Designing a minibinder for a bacterial methylated-DNA--protein-cysteine methyltransferase

The target is a bacterial methylated-DNA--protein-cysteine methyltransferase, with this sequence: MSYDSFNSPYGDFILEEKNGKIVKIYPGSLENKETSFICTLCKHQLIEYFEGKRKEFEIPFDVSGTSFQIKVWNEVLKIPYGQTKSYQEIASLIGNPKASRAIGMAVHKNPIPFIIPCHRVIGKKGKLTGYAYGLSFKRELLEMEKKHD

The starting minibinder is: MSKKGKKKLKKFKKALKEYEKIFEELEEAISKLSEEKQEELKDRLQNYEYPLNFFIMIKNSKKKDHLDTYIEIGKLFADLMKKLIKEVKKALQ

Here is the predicted structure of the unmutated complex.
Amino acid sequence: MSYDSFNSPYGDFILEEKNGKIVKIYPGSLENKETSFICTLCKHQLIEYFEGKRKEFEIPFDVSGTSFQIKVWNEVLKIPYGQTKSYQEIASLIGNPKASRAIGMAVHKNPIPFIIPCHRVIGKKGKLTGYAYGLSFKRELLEMEKKHD
Amino acid sequence: MSKKGKKKLKKFKKALKEYEKIFEELEEAISKLSEEKQEELKDRLQNYEYPLNFFIMIKNSKKKDHLDTYIEIGKLFADLMKKLIKEVKKALQ
């Protein structure tokens, strides 16, 4: 397990790597002691993304969760840069159209934000609801993506 | 592919070949150490294999955006490998 951190306009984030794959991204800061290629790669790509210079990530990752969570995250991964889907749309895509609240819970538990673009999942009629890192951050990410799309 | 993109891809392929050669040198140097020391360096060795795997994936992909970034990171890790090779060779003396 290797760790790195980086600064962004939206705060500091810790990157966790295991067996050559990103496994977790979360708020925090630490002094970096070992140089991990995968963490270095991820950090560069995240910086490019926040600068509007990258629309897709090229980084190996491995996330753990329930089969339901994995289904949700796989659908969220398909949402293109600059686009959004509603919780209801995701629920329908995974074959459980009445599960909108459960979708919201799974999206909130996303272990690798930005790479799995949970900020692109929104409420009905474009209403911003719920985001693990705050609604103002979610709005800023969506606005940045629209500006550069 | 544009003329600029074609030149950049050539630079990337050259960097990949250089990285691969240095990695092979590191593998050989480590293989001469005791089994205990090889096990101690296992994770560090693996960390230098990941860039090789990544660069091969990028070479074979249809999208060749951001090659400058990948060349830059590759040079960083090549230099780190060279330092480790020196450490290992000194320990063999």

All structures and binding effects here are computed, and only experiments could confirm them.

Variant 1. What happens when the binder's Asn47, in helix 2, becomes His? Prediction: the variant is expected to be a weaker binder. Asn47 hydrogen bonds to the backbone of target Thr35 and Phe37, whereas histidine only grazes target Ser2 and Glu17. The small amide seems to fit that backbone in a way the ring cannot.

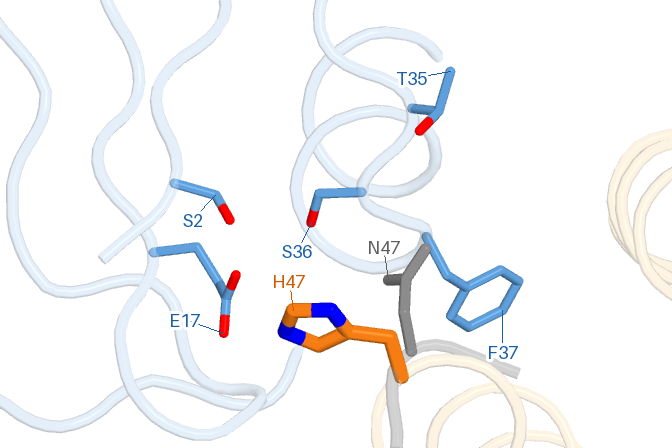
Asn47 to His near target Ser2, Glu17, Thr35 and Phe37, with the old side chain gray, the new one orange and the target's residues blue. Throughout, dashed lines are the polar contacts of just the one model drawn; the text goes by what most predictions agree on, which may be fewer bonds.

Variant 2. How does the binder fare with Phe54 to Ile and Phe55 to Ala in helix 2, plus Leu76 to Lys in helix 3? Prediction: it is far less likely to bind, by the model, which finds no reliable pose. Both phenylalanines originally rest against target Phe37, with Phe54 also reaching Leu41 and Glu58, while Leu76 just brushes Thr40. Lost aromatic packing is a plausible cause, though the mutations cannot be separated.

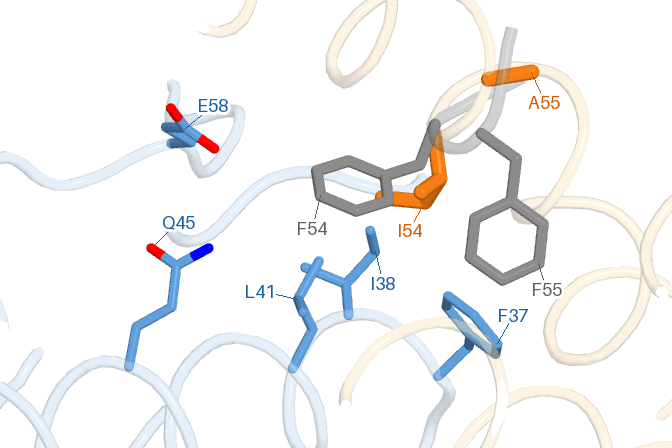
Phe54 to Ile and Phe55 to Ala, with target Phe37, Leu41 and Glu58.

Variant 3. What about the binder's Phe54 to Gly alone? Prediction: a much weaker binder is expected, with no dependable placement on the target. Glycine leaves nothing to cover target Phe37 and Leu41, and may also loosen helix 2. A change at this position is enough to undo the modelled complex.

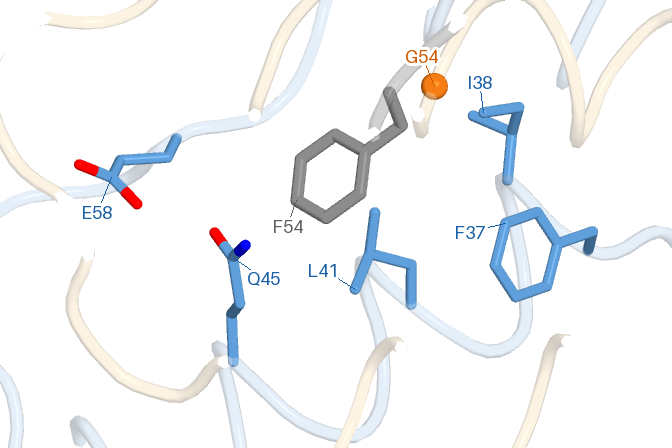
Phe54 to Gly, with target Phe37, Leu41 and Glu58.

Variant 4. What comes of Phe54 to Glu and Ile58 to His in binder helix 2, with Ile73 to Thr in helix 3? Prediction: binding becomes much less likely, and the model cannot settle on a pose. Phe54 and Ile73 normally share the greasy patch at target Phe37 and Leu41, while Ile58 skims target Glu58. Polar replacements probably suit that patch poorly, and Glu54 could also be repelled by target Glu58.

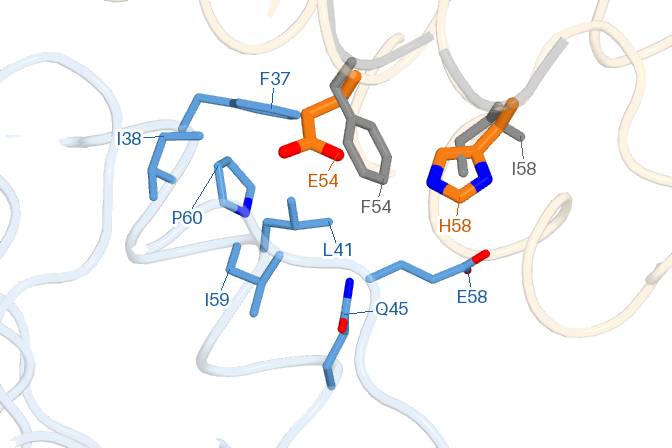
Phe54 to Glu and Ile58 to His, laid onto the earlier design's pose, with target Phe37, Leu41 and Glu58.

Variant 5. How do Thr69 to Glu, Tyr70 to Arg and Leu76 to Arg, all in binder helix 3, play out? Prediction: the variant is expected to bind far more weakly, and its position is uncertain. Thr69 lies against target His44 and hydrogen bonds to Glu48, where a glutamate would bring like charges together. Tyr70 covers target Leu41 and hydrogen bonds to Arg54 and Glu58, a mixed role arginine may fill badly. Either change could matter, as could the new charge near target Thr40.

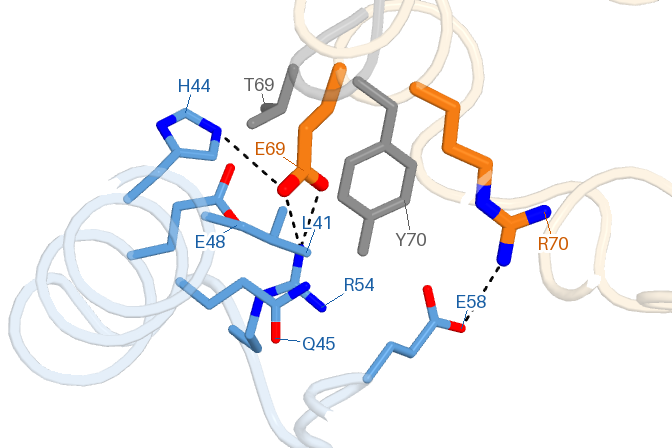
Thr69 to Glu and Tyr70 to Arg, with target Leu41, His44, Glu48, Arg54 and Glu58.

Variant 6. What does Asn53 to Asp do in binder helix 2? Prediction: this variant is more likely to bind, by the model, and becomes the running best. Neither residue keeps a steady contact with the target, so direct contacts do not explain the gain. An indirect effect of the negative charge on this lysine-rich binder is possible.

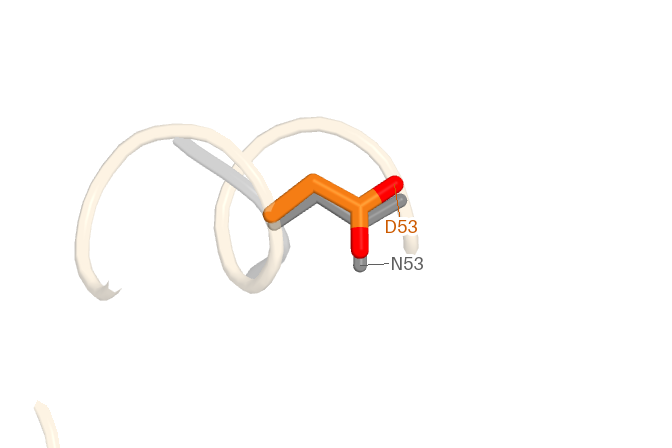
Asn53 to Asp, with no target residue close enough to be drawn.

Variant 7. With Asp53 in place, what follows from Tyr50 to His in binder helix 2? Prediction: a weaker binder than the running best is expected. Tyr50 lies across target Asn19, Gly20 and Ile38 and hydrogen bonds to the Gly20 backbone. Histidine keeps its hold on Gly20 but loses Asn19 and Ile38, and binder Leu80 slips off target Thr35. The hydrogen bond apparently cannot stand in for the larger ring's coverage.

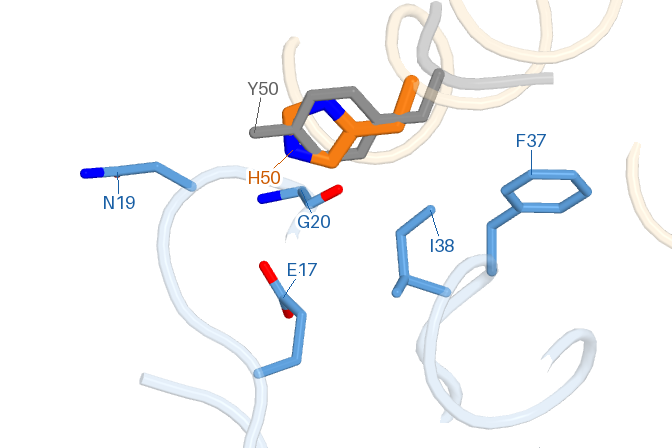
Tyr50 to His, with target Asn19, Gly20 and Ile38.

Variant 8. Does Lys3 to Arg, in binder helix 1, make a difference? Prediction: the variant is about as likely to bind as the running best, which stays in place. The charge is preserved, and neither side chain makes lasting contact with the target.

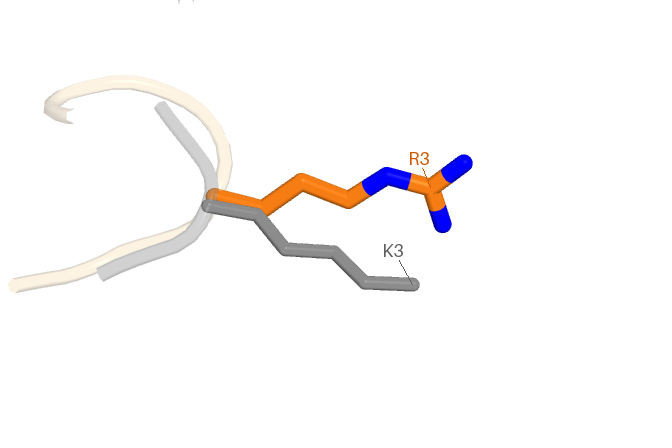
Lys3 to Arg, with no target residue near enough to show.

Variant 9. What if the binder's loop residue Lys63 becomes Arg, alongside Tyr70 to Trp and Leu80 to Thr in helix 3? Prediction: it is expected to be a far weaker binder, with no trustworthy pose. In the running best, Lys63 forms a salt bridge with target Glu56, Leu80 touches Thr35, and Tyr70 hydrogen bonds to Gln45 as well as Arg54 and Glu58. Arginine keeps the charge, so the bulkier tryptophan, which lacks a hydroxyl, is a likelier suspect, though it is not tested alone.

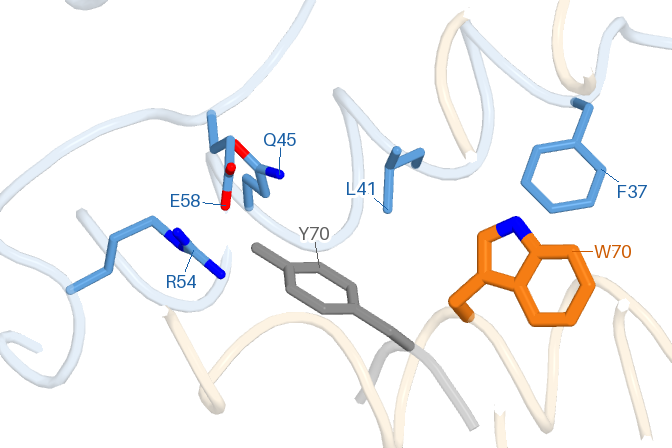
Tyr70 to Trp, with target Leu41, Gln45, Arg54 and Glu58.

Variant 10. Where do Tyr50 to Phe and Pro51 to Ile in helix 2, with Tyr70 to Lys in helix 3, leave the binder? Prediction: it is much less likely to bind, and the model gives no clear docking position. The mutations remove the hydroxyl that meets target Gly20, the proline lying against Phe37 and the ring over Leu41. Lysine is unlikely to reproduce Tyr70's hydrogen bonds, but each mutation's share is unknown.

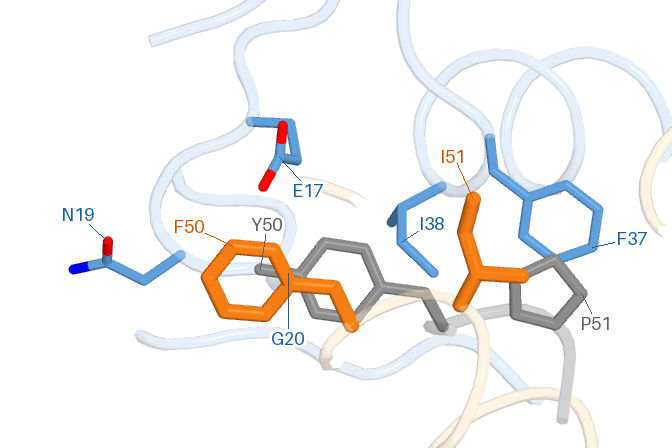
Tyr50 to Phe and Pro51 to Ile, with target Asn19, Gly20, Phe37 and Ile38.

Variant 11. How about Pro51 to Val in binder helix 2, with Thr69 to Val and Tyr70 to Arg in helix 3? Prediction: much weaker binding is expected, without a credible pose. Valine matches threonine's shape but cannot hydrogen bond to target Glu48, and the proline beside target Phe37 is gone. Every variant that replaces Tyr70 fares very poorly, which suggests it matters, although other mutations always accompany it.

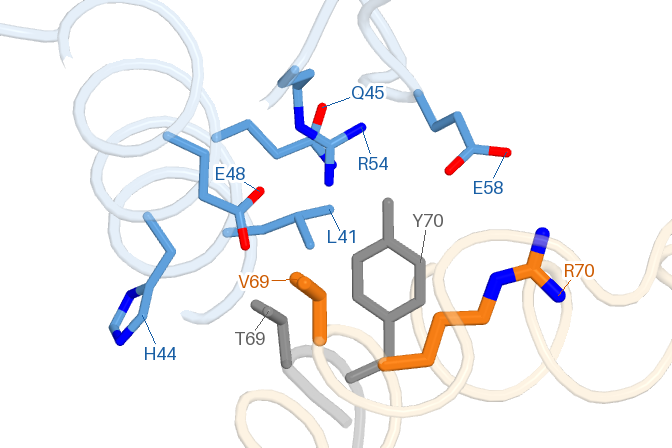
Tyr70 to Arg and Thr69 to Val, overlaid on the earlier design's pose, with target Leu41, His44, Glu48, Arg54 and Glu58.

Variant 12. What is the effect of Glu24 to Lys in binder helix 1, Asp53 back to Asn, and Asp65 to Thr in the loop? Prediction: the variant is less likely to bind, by the model. None of the original residues steadily touches the target, and the new Thr65 only grazes target Glu58, so contacts explain little. Undoing variant 6 may contribute, as may the overall shift toward positive charge.

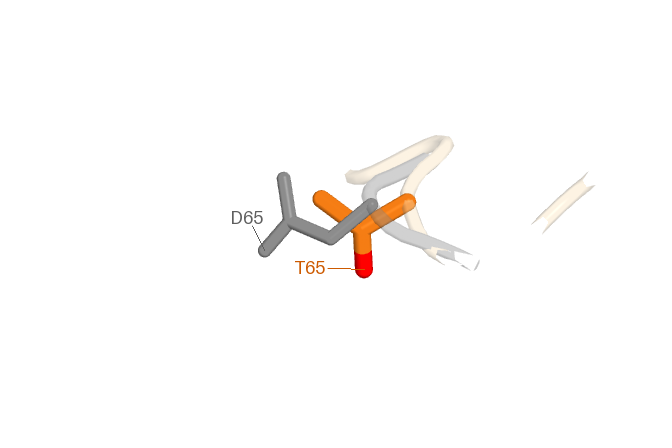
Asp65 to Thr, with no target residue within drawing distance.

Variant 13. How does the binder respond to Pro51 to Glu and Ile58 to Leu in helix 2, plus His66 to Asn in the loop? Prediction: it is expected to be a much weaker binder, and no pose is convincing. In the running best, Pro51 sits against target Phe37, Ile58 against Glu58 and His66 against Arg54. A charge beside Phe37 or the loss of the histidine ring could be costly, but neither is isolated.

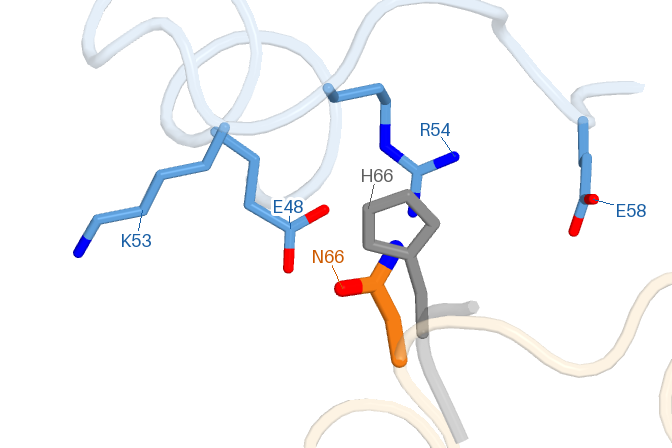
His66 to Asn, with target Glu48, Lys53, Arg54 and Glu58.

Variant 14. What results from Tyr50 to Asp in binder helix 2, with Tyr70 to Trp and Phe77 to Tyr in helix 3? Prediction: binding is far less likely, by the model, and the complex is poorly defined. Aspartate removes the ring covering target Asn19, Gly20 and Ile38, while tryptophan alters the fit near Leu41. Phe77 nestles among target Thr35, Ser36, Phe37 and Thr40, where an added hydroxyl may lack room. Any of these could contribute.

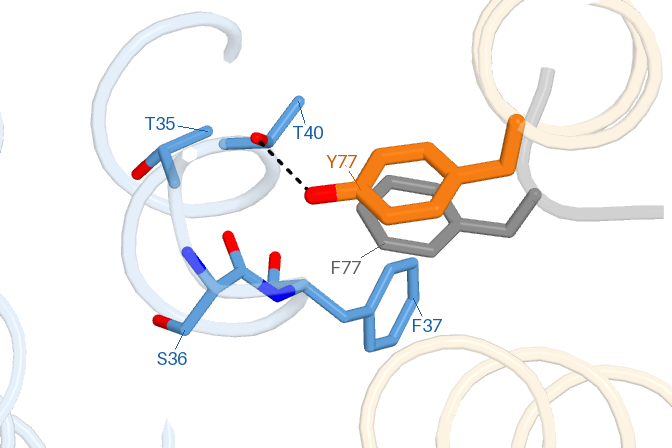
Phe77 to Tyr, with target Thr35, Ser36, Phe37 and Thr40.

Variant 15. What do Tyr50 to Phe in binder helix 2, and Thr69 to Ser and Leu80 to Met in helix 3, add up to? Prediction: the result is expected to be a weaker binder. Phe50 still covers target Asn19, Gly20 and Ile38 but loses the backbone hydrogen bond. Ser69 keeps the bond to target Glu48 but no longer presses against it or His44, while Met80 still meets Thr35. The losses at positions 50 and 69 may add together.

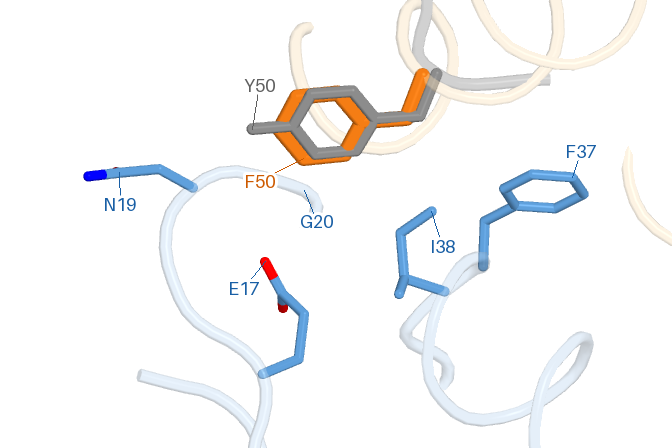
Tyr50 to Phe, with target Asn19, Gly20 and Ile38.

Variant 16. What happens with Ala29 to Leu in binder helix 1, plus Pro51 to Gly and Ile58 to Lys in helix 2? Prediction: this variant is expected to be a stronger binder and becomes the running best. Lys58 keeps isoleucine's contact with target Glu58 and adds a salt bridge. That may outweigh the like charge of binder Asp65, now close to the same glutamate. Gly51 only brushes target Phe37 and Leu29 has no steady target contact. The salt bridge is the most visible explanation, but the credit belongs to the set.

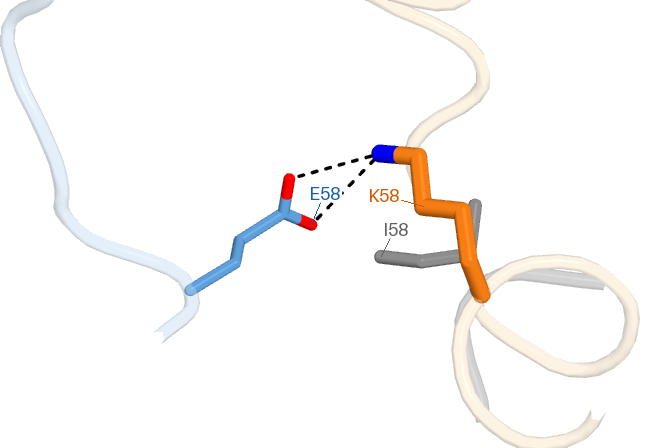
Ile58 to Lys, with target Glu58.

Variant 17. On this new background, what does Ile73 to Ala do in binder helix 3? Prediction: the variant is far less likely to bind, and the model loses any firm pose. Ile73 fits among target Phe37, Thr40, Leu41 and His44. Alanine's lone methyl group probably leaves a hollow in the middle of the interface.

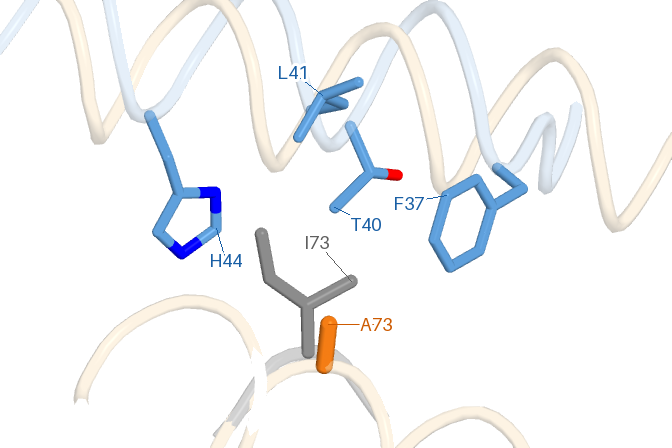
Ile73 to Ala, placed on the earlier design's pose, with target Phe37, Thr40, Leu41 and His44.

Variant 18. How does Phe54 to Leu, in binder helix 2, compare with the running best? Prediction: a far weaker binder is expected. Leucine still touches target Phe37 and Leu41, but trades Glu58 for Ile38 and Pro60. Binder Tyr19 now meets target Phe37, and binder His66 meets Glu48. However, Asn47 loses its hydrogen bond to target Thr35, and Tyr70 loses those to Gln45 and Arg54. The phenyl ring seems to hold the interface in an alignment that hydrophobicity alone does not preserve.

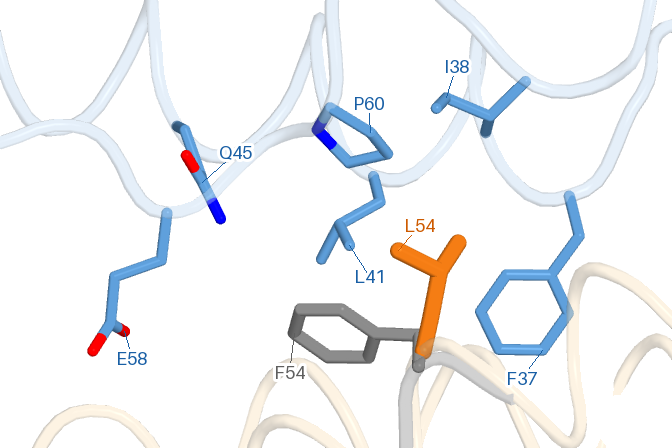
Phe54 to Leu, with target Phe37, Ile38, Leu41, Glu58 and Pro60.

The best design overall is variant 16, carrying Ala29 to Leu, Pro51 to Gly, Asn53 to Asp and Ile58 to Lys. It has a confidently modelled interface and is expected to be a much stronger binder than the start.

Its sequence is: MSKKGKKKLKKFKKALKEYEKIFEELEELISKLSEEKQEELKDRLQNYEYGLDFFIMKKNSKKKDHLDTYIEIGKLFADLMKKLIKEVKKALQ

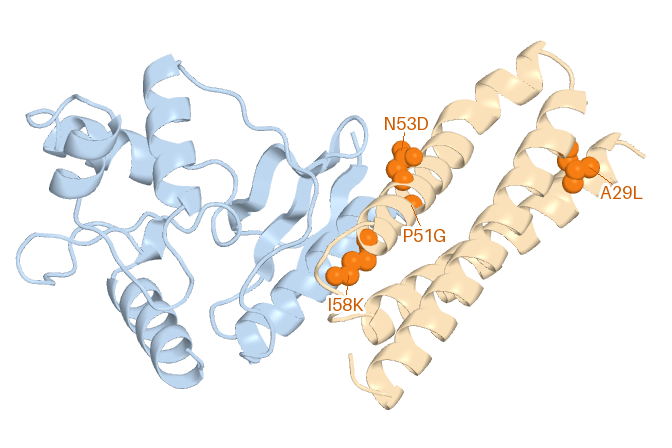
The final complex, with the target pale blue, the binder pale orange and the side chains that differ from the start as orange spheres.

What does this target want from a binder? The predictions favor close hydrophobic packing around target Phe37 and Leu41, above all from phenylalanine at binder position 54 and isoleucine at 73. Binder Phe55 and Phe77 extend that cover, though neither is tested alone.

Around this core, the predictions favor Asn47 for the target backbone at Thr35 and Phe37, and Tyr50 over target Asn19, Gly20 and Ile38. Tyr50's hydrogen bond is absent from the final model, so its ring may be the steadier contribution. Grouped mutations also support keeping Thr69 by target His44 and Glu48, and Tyr70 by Gln45, Arg54 and Glu58. At the edge, binder Lys58 and Lys63 complement target Glu58 and Glu56, and Asp53 is favored for reasons the contacts do not reveal.

The changes to avoid, by these predictions, are shrinking binder positions 54 or 73, putting histidine at 47 or 50 and, less certainly, replacing Tyr70 or bringing charge into the hydrophobic center.